# Reading the interface between an antibody and a NADAR domain protein

The target was a NADAR domain-containing protein from Meloidogyne, the root-knot nematodes, and its sequence may represent just one domain. The site lay mostly on helices and nearby loops, mixing hydrophobic side chains with polar and charged ones.

Target sequence: MIPFYSTTKEYFQFSNFHLVKFNIEGKVYLSTENYYQSSKAEFFNATNEIIAKISNEKPPIAKSLAHQIEINSPLTKIIDWQAVKVNIMKKGLEAKFSQNHELLNLLLLRRIKLLWKPRHQIPSGRWS

Starting antibody Fv: VH: EVQLVESGGGLVQPGGSLRLSCAASGYTSRFRFINWVRQAPGKGLEWMGWIFPASDFPIYADSVKGRFTFSLDTSKSTAYLQMNSLRAEDTAVYYCARGGGESPMGYWGQGTLVTVSS VL: DIQMTQSPSSLSASVGDRVTITCKASQNINSYLAWYQQKPGKAPKALIYSASTLQSGVPYRFSGSGSGTDFTLTISSLQPEDFATYYCQQYYSSLPTFGQGTKVEIK

Structure prediction before any mutation:
Amino acid sequence: MIPFYSTTKEYFQFSNFHLVKFNIEGKVYLSTENYYQSSKAEFFNATNEIIAKISNEKPPIAKSLAHQIEINSPLTKIIDWQAVKVNIMKKGLEAKFSQNHELLNLLLLRRIKLLWKPRHQIPSGRWS
Amino acid sequence: EVQLVESGGGLVQPGGSLRLSCAASGYTSRFRFINWVRQAPGKGLEWMGWIFPASDFPIYADSVKGRFTFSLDTSKSTAYLQMNSLRAEDTAVYYCARGGGESPMGYWGQGTLVTVSS
Amino acid sequence: DIQMTQSPSSLSASVGDRVTITCKASQNINSYLAWYQQKPGKAPKALIYSASTLQSGVPYRFSGSGSGTDFTLTISSLQPEDFATYYCQQYYSSLPTFGQGTKVEIK
């Protein structure tokens, strides 16, 4: 049985696409997605102009721009990226939540709510 | 006006260990890559690896993998090279180099000499 | 690994000469090629990146050309301060590699 996720509106603040500013090493990012995709563009040797665009674009557009850079890169570099990318996401998420106390409080409250969730309830359409 | 300064070089016996530092000073923006490059006396340049500050993830050349470890302390704007199980062939001047915008190694330190000898 | 082969290994030239150094990659590296100058006892100095873009502060007598596998560094009129060893370097892959170097000596 697979538990269903609550409505996406209640949890949208945790999305990588959610716009909330944070600082990493003196640069401000608009979302976790912008940080991730601009760092990806850096790894793949994009120009400073393109990296700046990715840093400031809407998250879906930033993702698409960085994807185009990746697919035009050598296979061995794409493979190395798979090892590199995990820590970038961790770094972005840590900065997002540690620098935005409102979001950190929401995260902590969600953990408390999950601990209170009855184990026998199964949220699926017509039963339970 | 960015300056890179390597330090920690010296004389060490075979099998020994040494830790090199690469400190950035002056006005800096975030580095894309921090490279370690060495040059044995009378020889060419040998790339040893890099660390990507956005991920703190290192990639090593095969010649040093397993014996050398790269790390960063971003609060001090300093990269480290830990060298273990040193051999005579590790005798070289050790450089750190970082990108300058789109340049892969636009800034270089002056190097620090490591001599591995009995 | 992408191997970089420089030619010649060394050359002698007079002040005022046009000097050409070549660099060949073992596979296509597009234009991800840099050139460095190193004088005896000194750290390398960046000259060119992206095959043909001069680093800030580098004299215009230096130029780079090429793409794919074949690249050239040209010094249009050799000066006394250009006596050095020159290295090419690919950064197309995540394992950058240097050429073996070209020593330029003044006659």
């Amino acid at each position: 049985m697979i538990p269903f996720y609550s409505t996406t509106k209640e949890y949208f603040q945790f999305s990588n696409f959610h716009l909330v500013k944070f600082n990493i090493e003196g640069k401000v990012y608009l979302s976790t997605e912008n940080y991730y995709q601009s760092s990806k563009a850096e790894f793949f040797n994009a120009t400073n102009e393109i990296i700046a665009k990715i840093s400031n674009e809407k998250p879906p557009i930033a993702k698409s721009l960085a994807h185009q850079i990746e697919i035009n890169s050598p296979l061995t570099k794409i493979i190395d990226w798979q090892a590199v990318k995990v820590n970038i996401m961790k770094k972005g998420l840590e900065a997002k939540f540690s620098q935005n106390h409102e979001l950190l409080n929401l995260l902590l409250l969600r953990r408390i709510k999950l601990l209170w969730k009855p184990r026998h309830q199964i949220p699926s359409g017509r039963w339970s | 006006e960015v300056q890179l300064v390597e330090s920690g070089g010296g004389l060490v016996q075979p099998g020994g260990s040494l830790r090199l530092s690469c400190a950035a000073s002056g006005y800096t923006s975030r580095f894309r890559f921090i490279n370690w490059v060495r040059q044995a006396p009378g020889k060419g340049l040998e790339w040893m690896g890099w660390i990507f500050p956005a991920s703190d993830f290192p990639i090593y050349a095969d010649s040093v993998k397993g014996r050398f470890t790269f790390s960063l302390d971003t609060s001090k704007s300093t990269a480290y090279l830990q060298m273990n199980s040193l051999r005579a062939e590790d005798t070289a001047v050790y450089y750190c180099a970082r990108g300058g915008g789109e340049s892969p190694m636009g800034y270089w330190g002056q190097g620090t000499l490591v001599t591995v000898s009995s | 690994d992408i191997q970089m082969t420089q030619s010649p290994s060394s050359l002698s030239a007079s002040v005022g000469d046009r000097v050409t150094i070549t660099c060949k990659a073992s596979q296509n590296i597009n234009s991800y090629l840099a050139w460095y100058q190193q004088k005896p006892g000194k750290a390398p100095k960046a000259l060119i990146y992206s095959a043909s873009t001069l680093q800030s502060g580098v004299p215009y007598r230096f130029s780079g050309s090429g793409s794919g596998t074949d690249f050239t560094l040209t010094i249009s009129s050799l000066q006394p301060e250009d006596f050095a060893t020159y290295y090419c370097q690919q950064y197309y892959s995540s394992l950058p590699t240097f050429g073996q170097g070209t020593k330029v000596e003044i006659k």

All structures and binding outcomes here came from prediction, not measurement. Numbering is sequential along each chain and follows no antibody scheme. Heavy and light residues belong to the binder, and each mutant was compared with the reference, the best design up to that point.

## The CDR-H2 and CDR-L3 loops

The first mutation was heavy proline 58 to alanine, at a CDR-H2 position with no consistent target contact. In simulations of the complex, the mutant bound far less favorably than the reference and was discarded. It could not be placed reliably on the target. Contacts did not explain this, although the rigid proline may have shaped the loop for its neighbors.

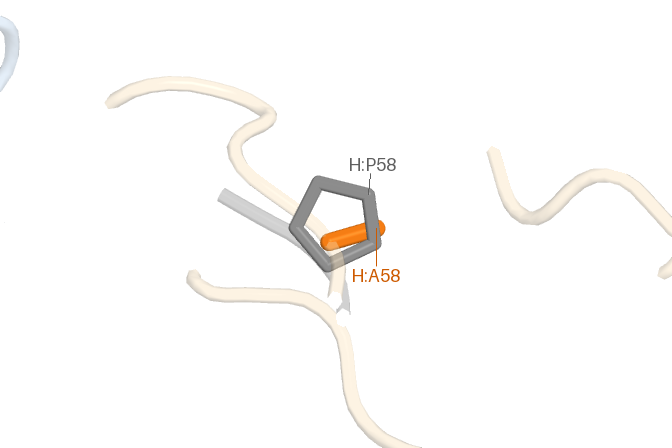
Heavy proline 58 to alanine is overlaid on the reference pose, old side chain gray and new orange, with no target residue (blue in other close-ups) near enough to draw. Each close-up shows one of several predicted models, with close polar atoms joined by dashes; a bond that most other predictions lack is treated as absent in the text.

Light leucine 95 to arginine changed a CDR-L3 residue that also lacked a lasting contact. This mutant was predicted to bind more tightly and became the reference. Arg95 only grazed target Asp80, and the backbone hydrogen bond from light Tyr91 to target Asn45 disappeared. A positive charge near the aspartate plausibly outweighed that loss.

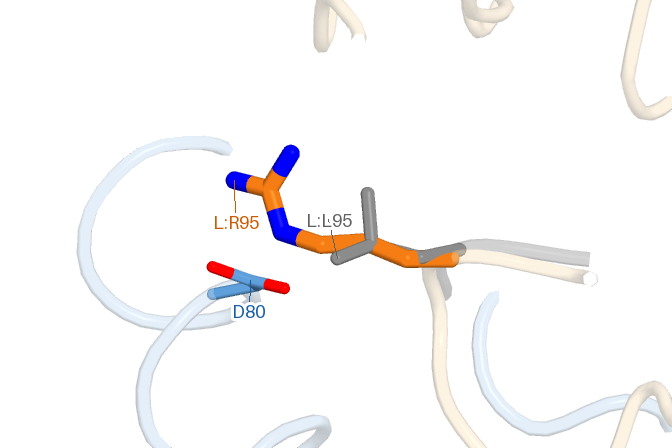
Light leucine 95 to arginine is shown with target Asp80.

## Heavy-chain hydrogen bonds and the nearby light loop

Heavy arginine 32 to tyrosine replaced a CDR-H1 residue that hydrogen-bonded to target Asn48 and the backbone of target Ala46. Predicted binding deteriorated sharply, and the arginine stayed. No dependable binding arrangement emerged. A stiff ring with one hydroxyl probably could not stand in for arginine's flexible chain and spread of hydrogen-bond donors.

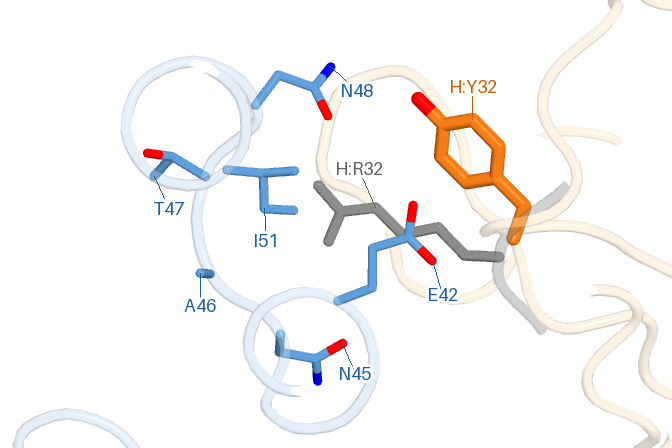
Heavy arginine 32 to tyrosine is overlaid on the reference pose near target Glu42, Ala46 and Asn48.

Heavy serine 55 to tyrosine enlarged a CDR-H2 residue that nestled against target Val84 and Ile88, its backbone hydrogen-bonding to target Asn87. In simulations, this mutant bound much less favorably and was dropped. Its position on the target was uncertain. Most likely, a space that suited serine had no room for an aromatic ring.

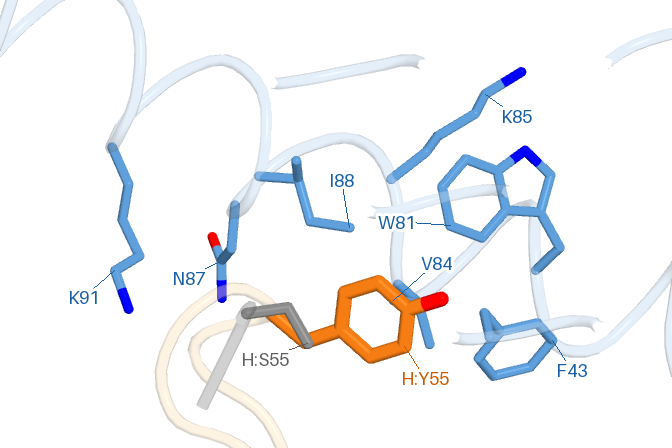
Heavy serine 55 to tyrosine is overlaid on the reference pose near target Val84, Asn87 and Ile88.

Light proline 96 to valine altered a CDR-L3 residue with no regular target partner. The mutant was expected to bind much like the reference, which was retained. Valine found no partner either, although the backbone of heavy Ala54 gained a hydrogen bond to target Lys91. This proline's ring was apparently dispensable.

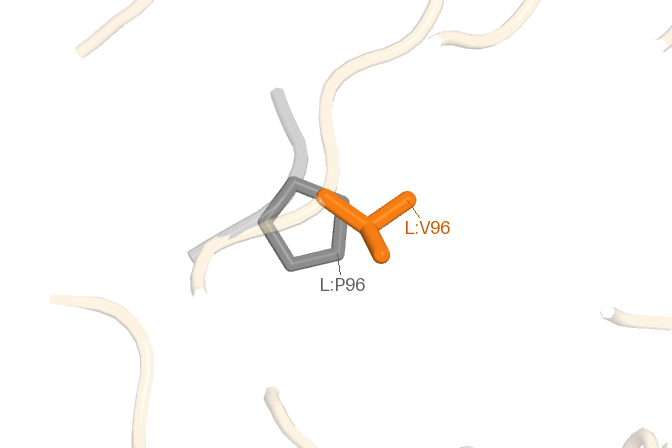
Light proline 96 to valine is shown with no target residue close enough to draw.

Heavy arginine 32 to glutamate reversed the charge of the residue bonded to target Ala46 and Asn48. Computed binding worsened greatly, so the reference stood. The model offered no trustworthy complex. A charged glutamate cannot donate side-chain hydrogen bonds, and nearby target Glu42 may also have repelled it.

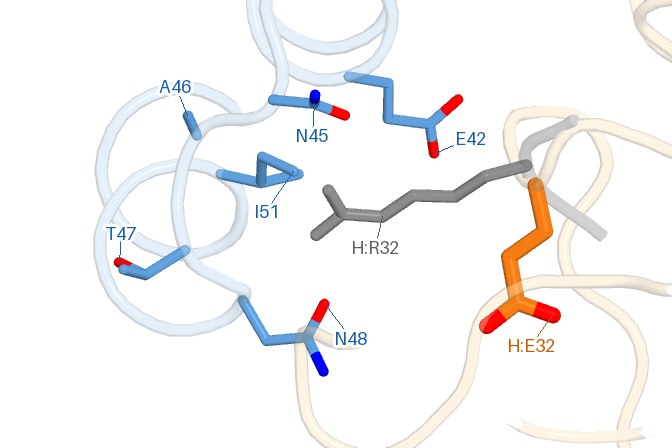
Heavy arginine 32 to glutamate is overlaid on the reference pose beside target Glu42, Ala46 and Asn48.

## The target stretch from Asn45 to Asn48

Light tyrosine 91 to phenylalanine removed the hydroxyl from a CDR-L3 residue that brushed target Asn45. The simulated mutant bound about as favorably as the reference and was not adopted. Phe91 lightly touched target Asn45 and Lys77, while heavy Arg30 gained a hydrogen bond to target Tyr29. The hydroxyl seemed to contribute little.

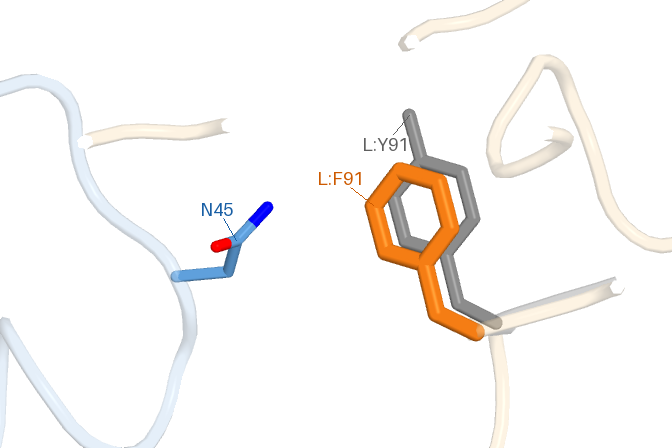
Light tyrosine 91 to phenylalanine is shown with target Asn45.

Heavy glutamate 102 to serine shortened a CDR-H3 residue resting on target Thr47. This version was predicted to hold the target about as tightly, so glutamate stayed. Serine kept the contact and hydrogen-bonded to the backbone of target Asn48. Elsewhere, light Tyr32 settled against target Asn45, and the backbones of light Tyr91 and heavy Ala54 bonded to target Asn45 and Lys91, respectively. The added contacts brought no clear benefit, perhaps because exposed hydrogen bonds largely replace bonds to water.

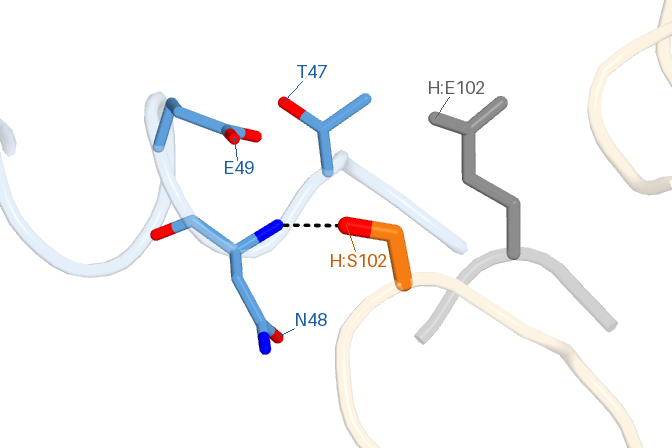
Heavy glutamate 102 to serine is shown with target Thr47, Asn48 and Glu49.

## The target's Val84 helix and Asn45 loop

Heavy phenylalanine 57 to leucine replaced a CDR-H2 ring lying against target Ala83 and Val84. Predicted binding improved, and this mutant, still carrying light Arg95, became the reference. Leu57 kept target Val84 but exchanged Ala83 for Asn87. The smaller, branched side chain may have fitted between turns of the helix better than a flat ring.

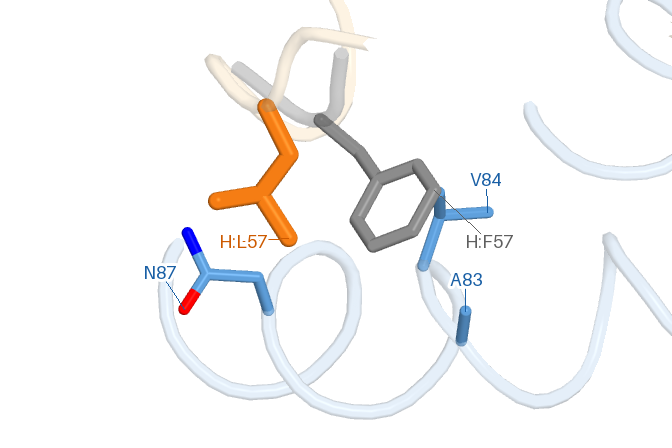
Heavy phenylalanine 57 to leucine is shown with target Ala83, Val84 and Asn87.

Heavy arginine 32 to tyrosine was then tried in this new reference, where the arginine leaned on target Glu42 as well as bonding to Ala46 and Asn48. In simulations, the mutant bound far less favorably and was set aside. It had no reliable placement, suggesting that heavy Leu57 could not compensate for losing the arginine's interactions.

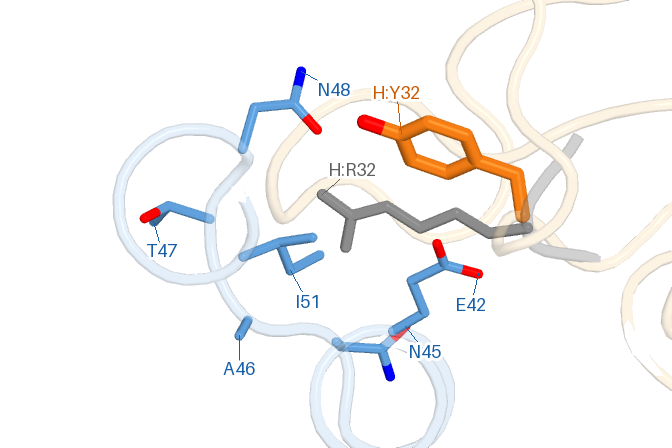
Heavy arginine 32 to tyrosine is overlaid on the updated reference pose near target Glu42, Ala46 and Asn48.

Light tyrosine 91 to tryptophan enlarged a ring that only skimmed target Asn45 and Lys77. The mutant was predicted to bind more tightly and took over as the reference. Trp91 packed against target Asn45, while heavy Arg30 came close to the similarly charged target Lys91. Since phenylalanine had changed little here, the gain probably reflected tryptophan's broader surface, despite the possible repulsion elsewhere.

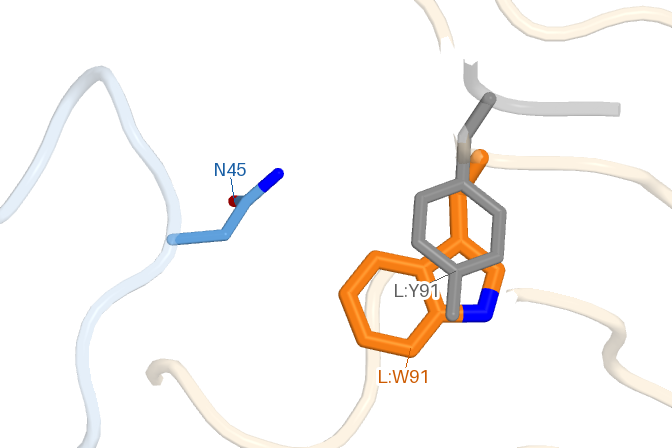
Light tyrosine 91 to tryptophan is shown with target Asn45.

Heavy arginine 32 to glutamate was repeated with light Trp91 present, the arginine still engaging target Glu42, Ala46 and Asn48. Modelled binding deteriorated severely, and the mutation was rejected. No convincing complex formed in the model. With both neutral tyrosine and acidic glutamate faring badly, losing arginine's donors and positive charge was a likelier explanation than repulsion alone.

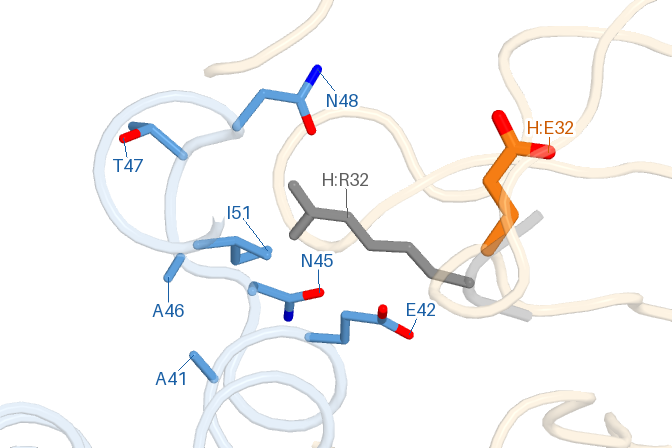
Heavy arginine 32 to glutamate is overlaid on the reference pose near target Ala41, Glu42, Ala46 and Asn48.

Heavy leucine 57 to isoleucine moved the branch point of the side chain touching target Val84 and Asn87. In simulations, the mutant bound about as favorably as the reference, and leucine was kept. Isoleucine met the same residues, suggesting that size and aliphatic character mattered more than exact branching.

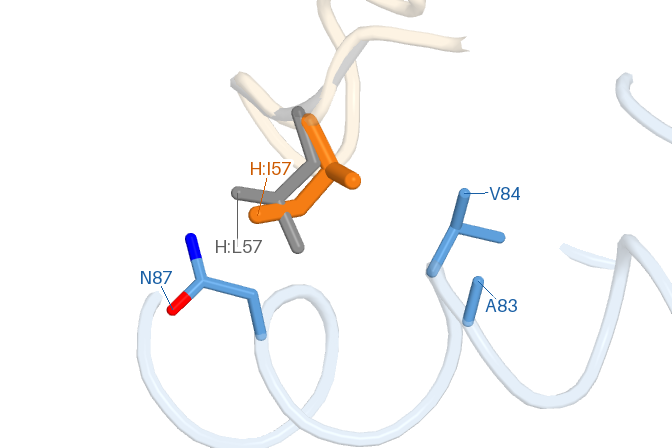
Heavy leucine 57 to isoleucine is shown with target Ala83, Val84 and Asn87.

## The aromatic rings around target Phe43

Heavy phenylalanine 33 to tyrosine added a hydroxyl to a CDR-H1 ring resting against target Phe43. This mutant was predicted to bind much more loosely and was not kept. Tyr33 preserved the packing and hydrogen-bonded to the backbone of target Phe43. However, heavy Arg30 lost its salt bridge to target Glu25 and its hydrogen bond to target Tyr35, along with its unfavorable closeness to target Lys91. Accommodating the hydroxyl may have shifted the loop, costing more than the new bond supplied.

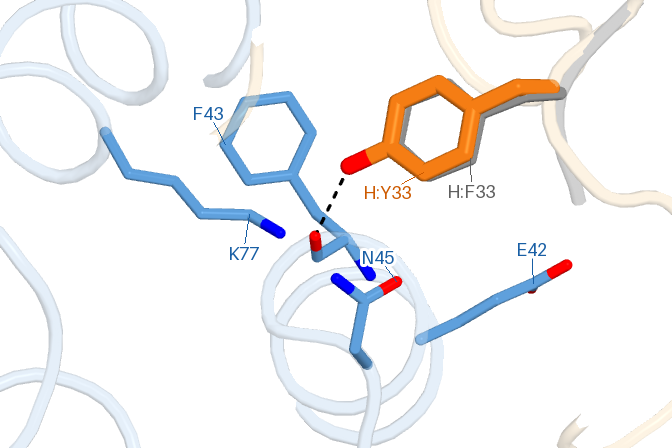
Heavy phenylalanine 33 to tyrosine is shown with target Glu42, Phe43, Asn45 and Lys77.

Heavy phenylalanine 52 to proline replaced a CDR-H2 side chain spanning target Glu42, Phe43, Val84 and Ile88. Computed binding fell steeply, leaving the reference in place. The mutant's orientation on the target was unresolved. Proline probably removed extensive packing and may also have distorted the loop backbone.

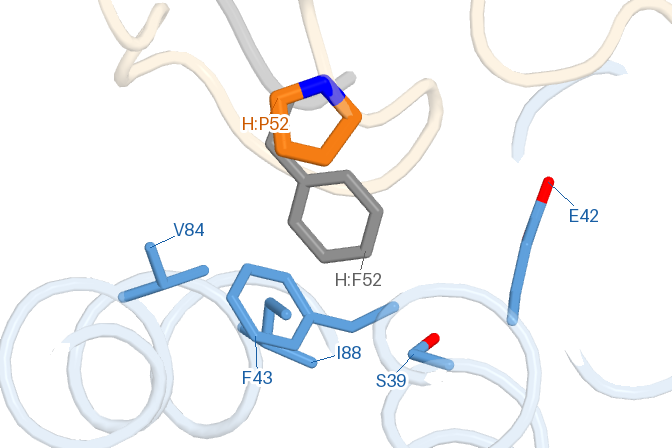
Heavy phenylalanine 52 to proline is overlaid on the reference pose near target Glu42, Phe43, Val84 and Ile88.

## The whole interface

The best design combined light leucine 95 to arginine, heavy phenylalanine 57 to leucine and light tyrosine 91 to tryptophan. It was predicted to bind far better than the starting antibody, with a confidently modelled interface in which light Arg95 now formed a salt bridge with target Asp80.

Final sequence: VH: EVQLVESGGGLVQPGGSLRLSCAASGYTSRFRFINWVRQAPGKGLEWMGWIFPASDLPIYADSVKGRFTFSLDTSKSTAYLQMNSLRAEDTAVYYCARGGGESPMGYWGQGTLVTVSS VL: DIQMTQSPSSLSASVGDRVTITCKASQNINSYLAWYQQKPGKAPKALIYSASTLQSGVPYRFSGSGSGTDFTLTISSLQPEDFATYYCQQWYSSRPTFGQGTKVEIK

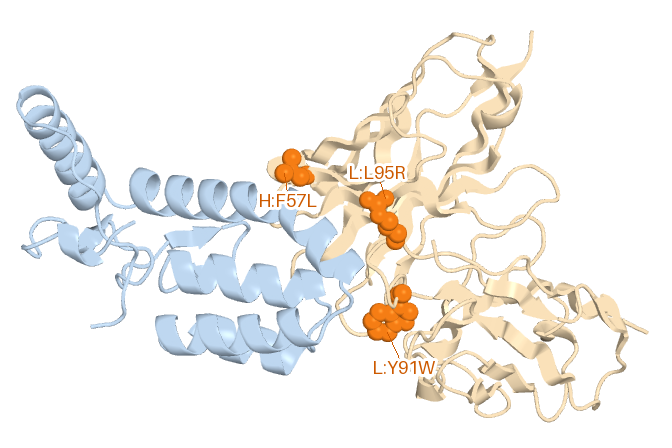
The final complex is shown with the target pale blue, the binder pale orange and side chains that differ from the start as orange spheres.

The predictions favored a hydrophobic center over target Phe43, Val84 and Ile88, built from heavy Phe33, Phe52 and the untested Trp50, with a small residue at heavy 55 and leucine or isoleucine at heavy 57. Around it, they favored arginine at heavy 32 for target Ala46 and Asn48, a broad ring at light 91 for target Asn45, and a positive charge at light 95 for target Asp80. Modelled salt bridges also joined heavy Arg30 to target Glu25 and Glu42, and heavy Asp56 to target Lys91, though neither binder position was mutated.

Light 96 and heavy 102 each tolerated the one substitution tried. The predictions argued against tyrosine or glutamate at heavy 32, a hydroxyl on heavy Phe33, proline at heavy 52, a bulky ring at heavy 55, and alanine in place of heavy Pro58, even though that proline had no consistent contact with the target.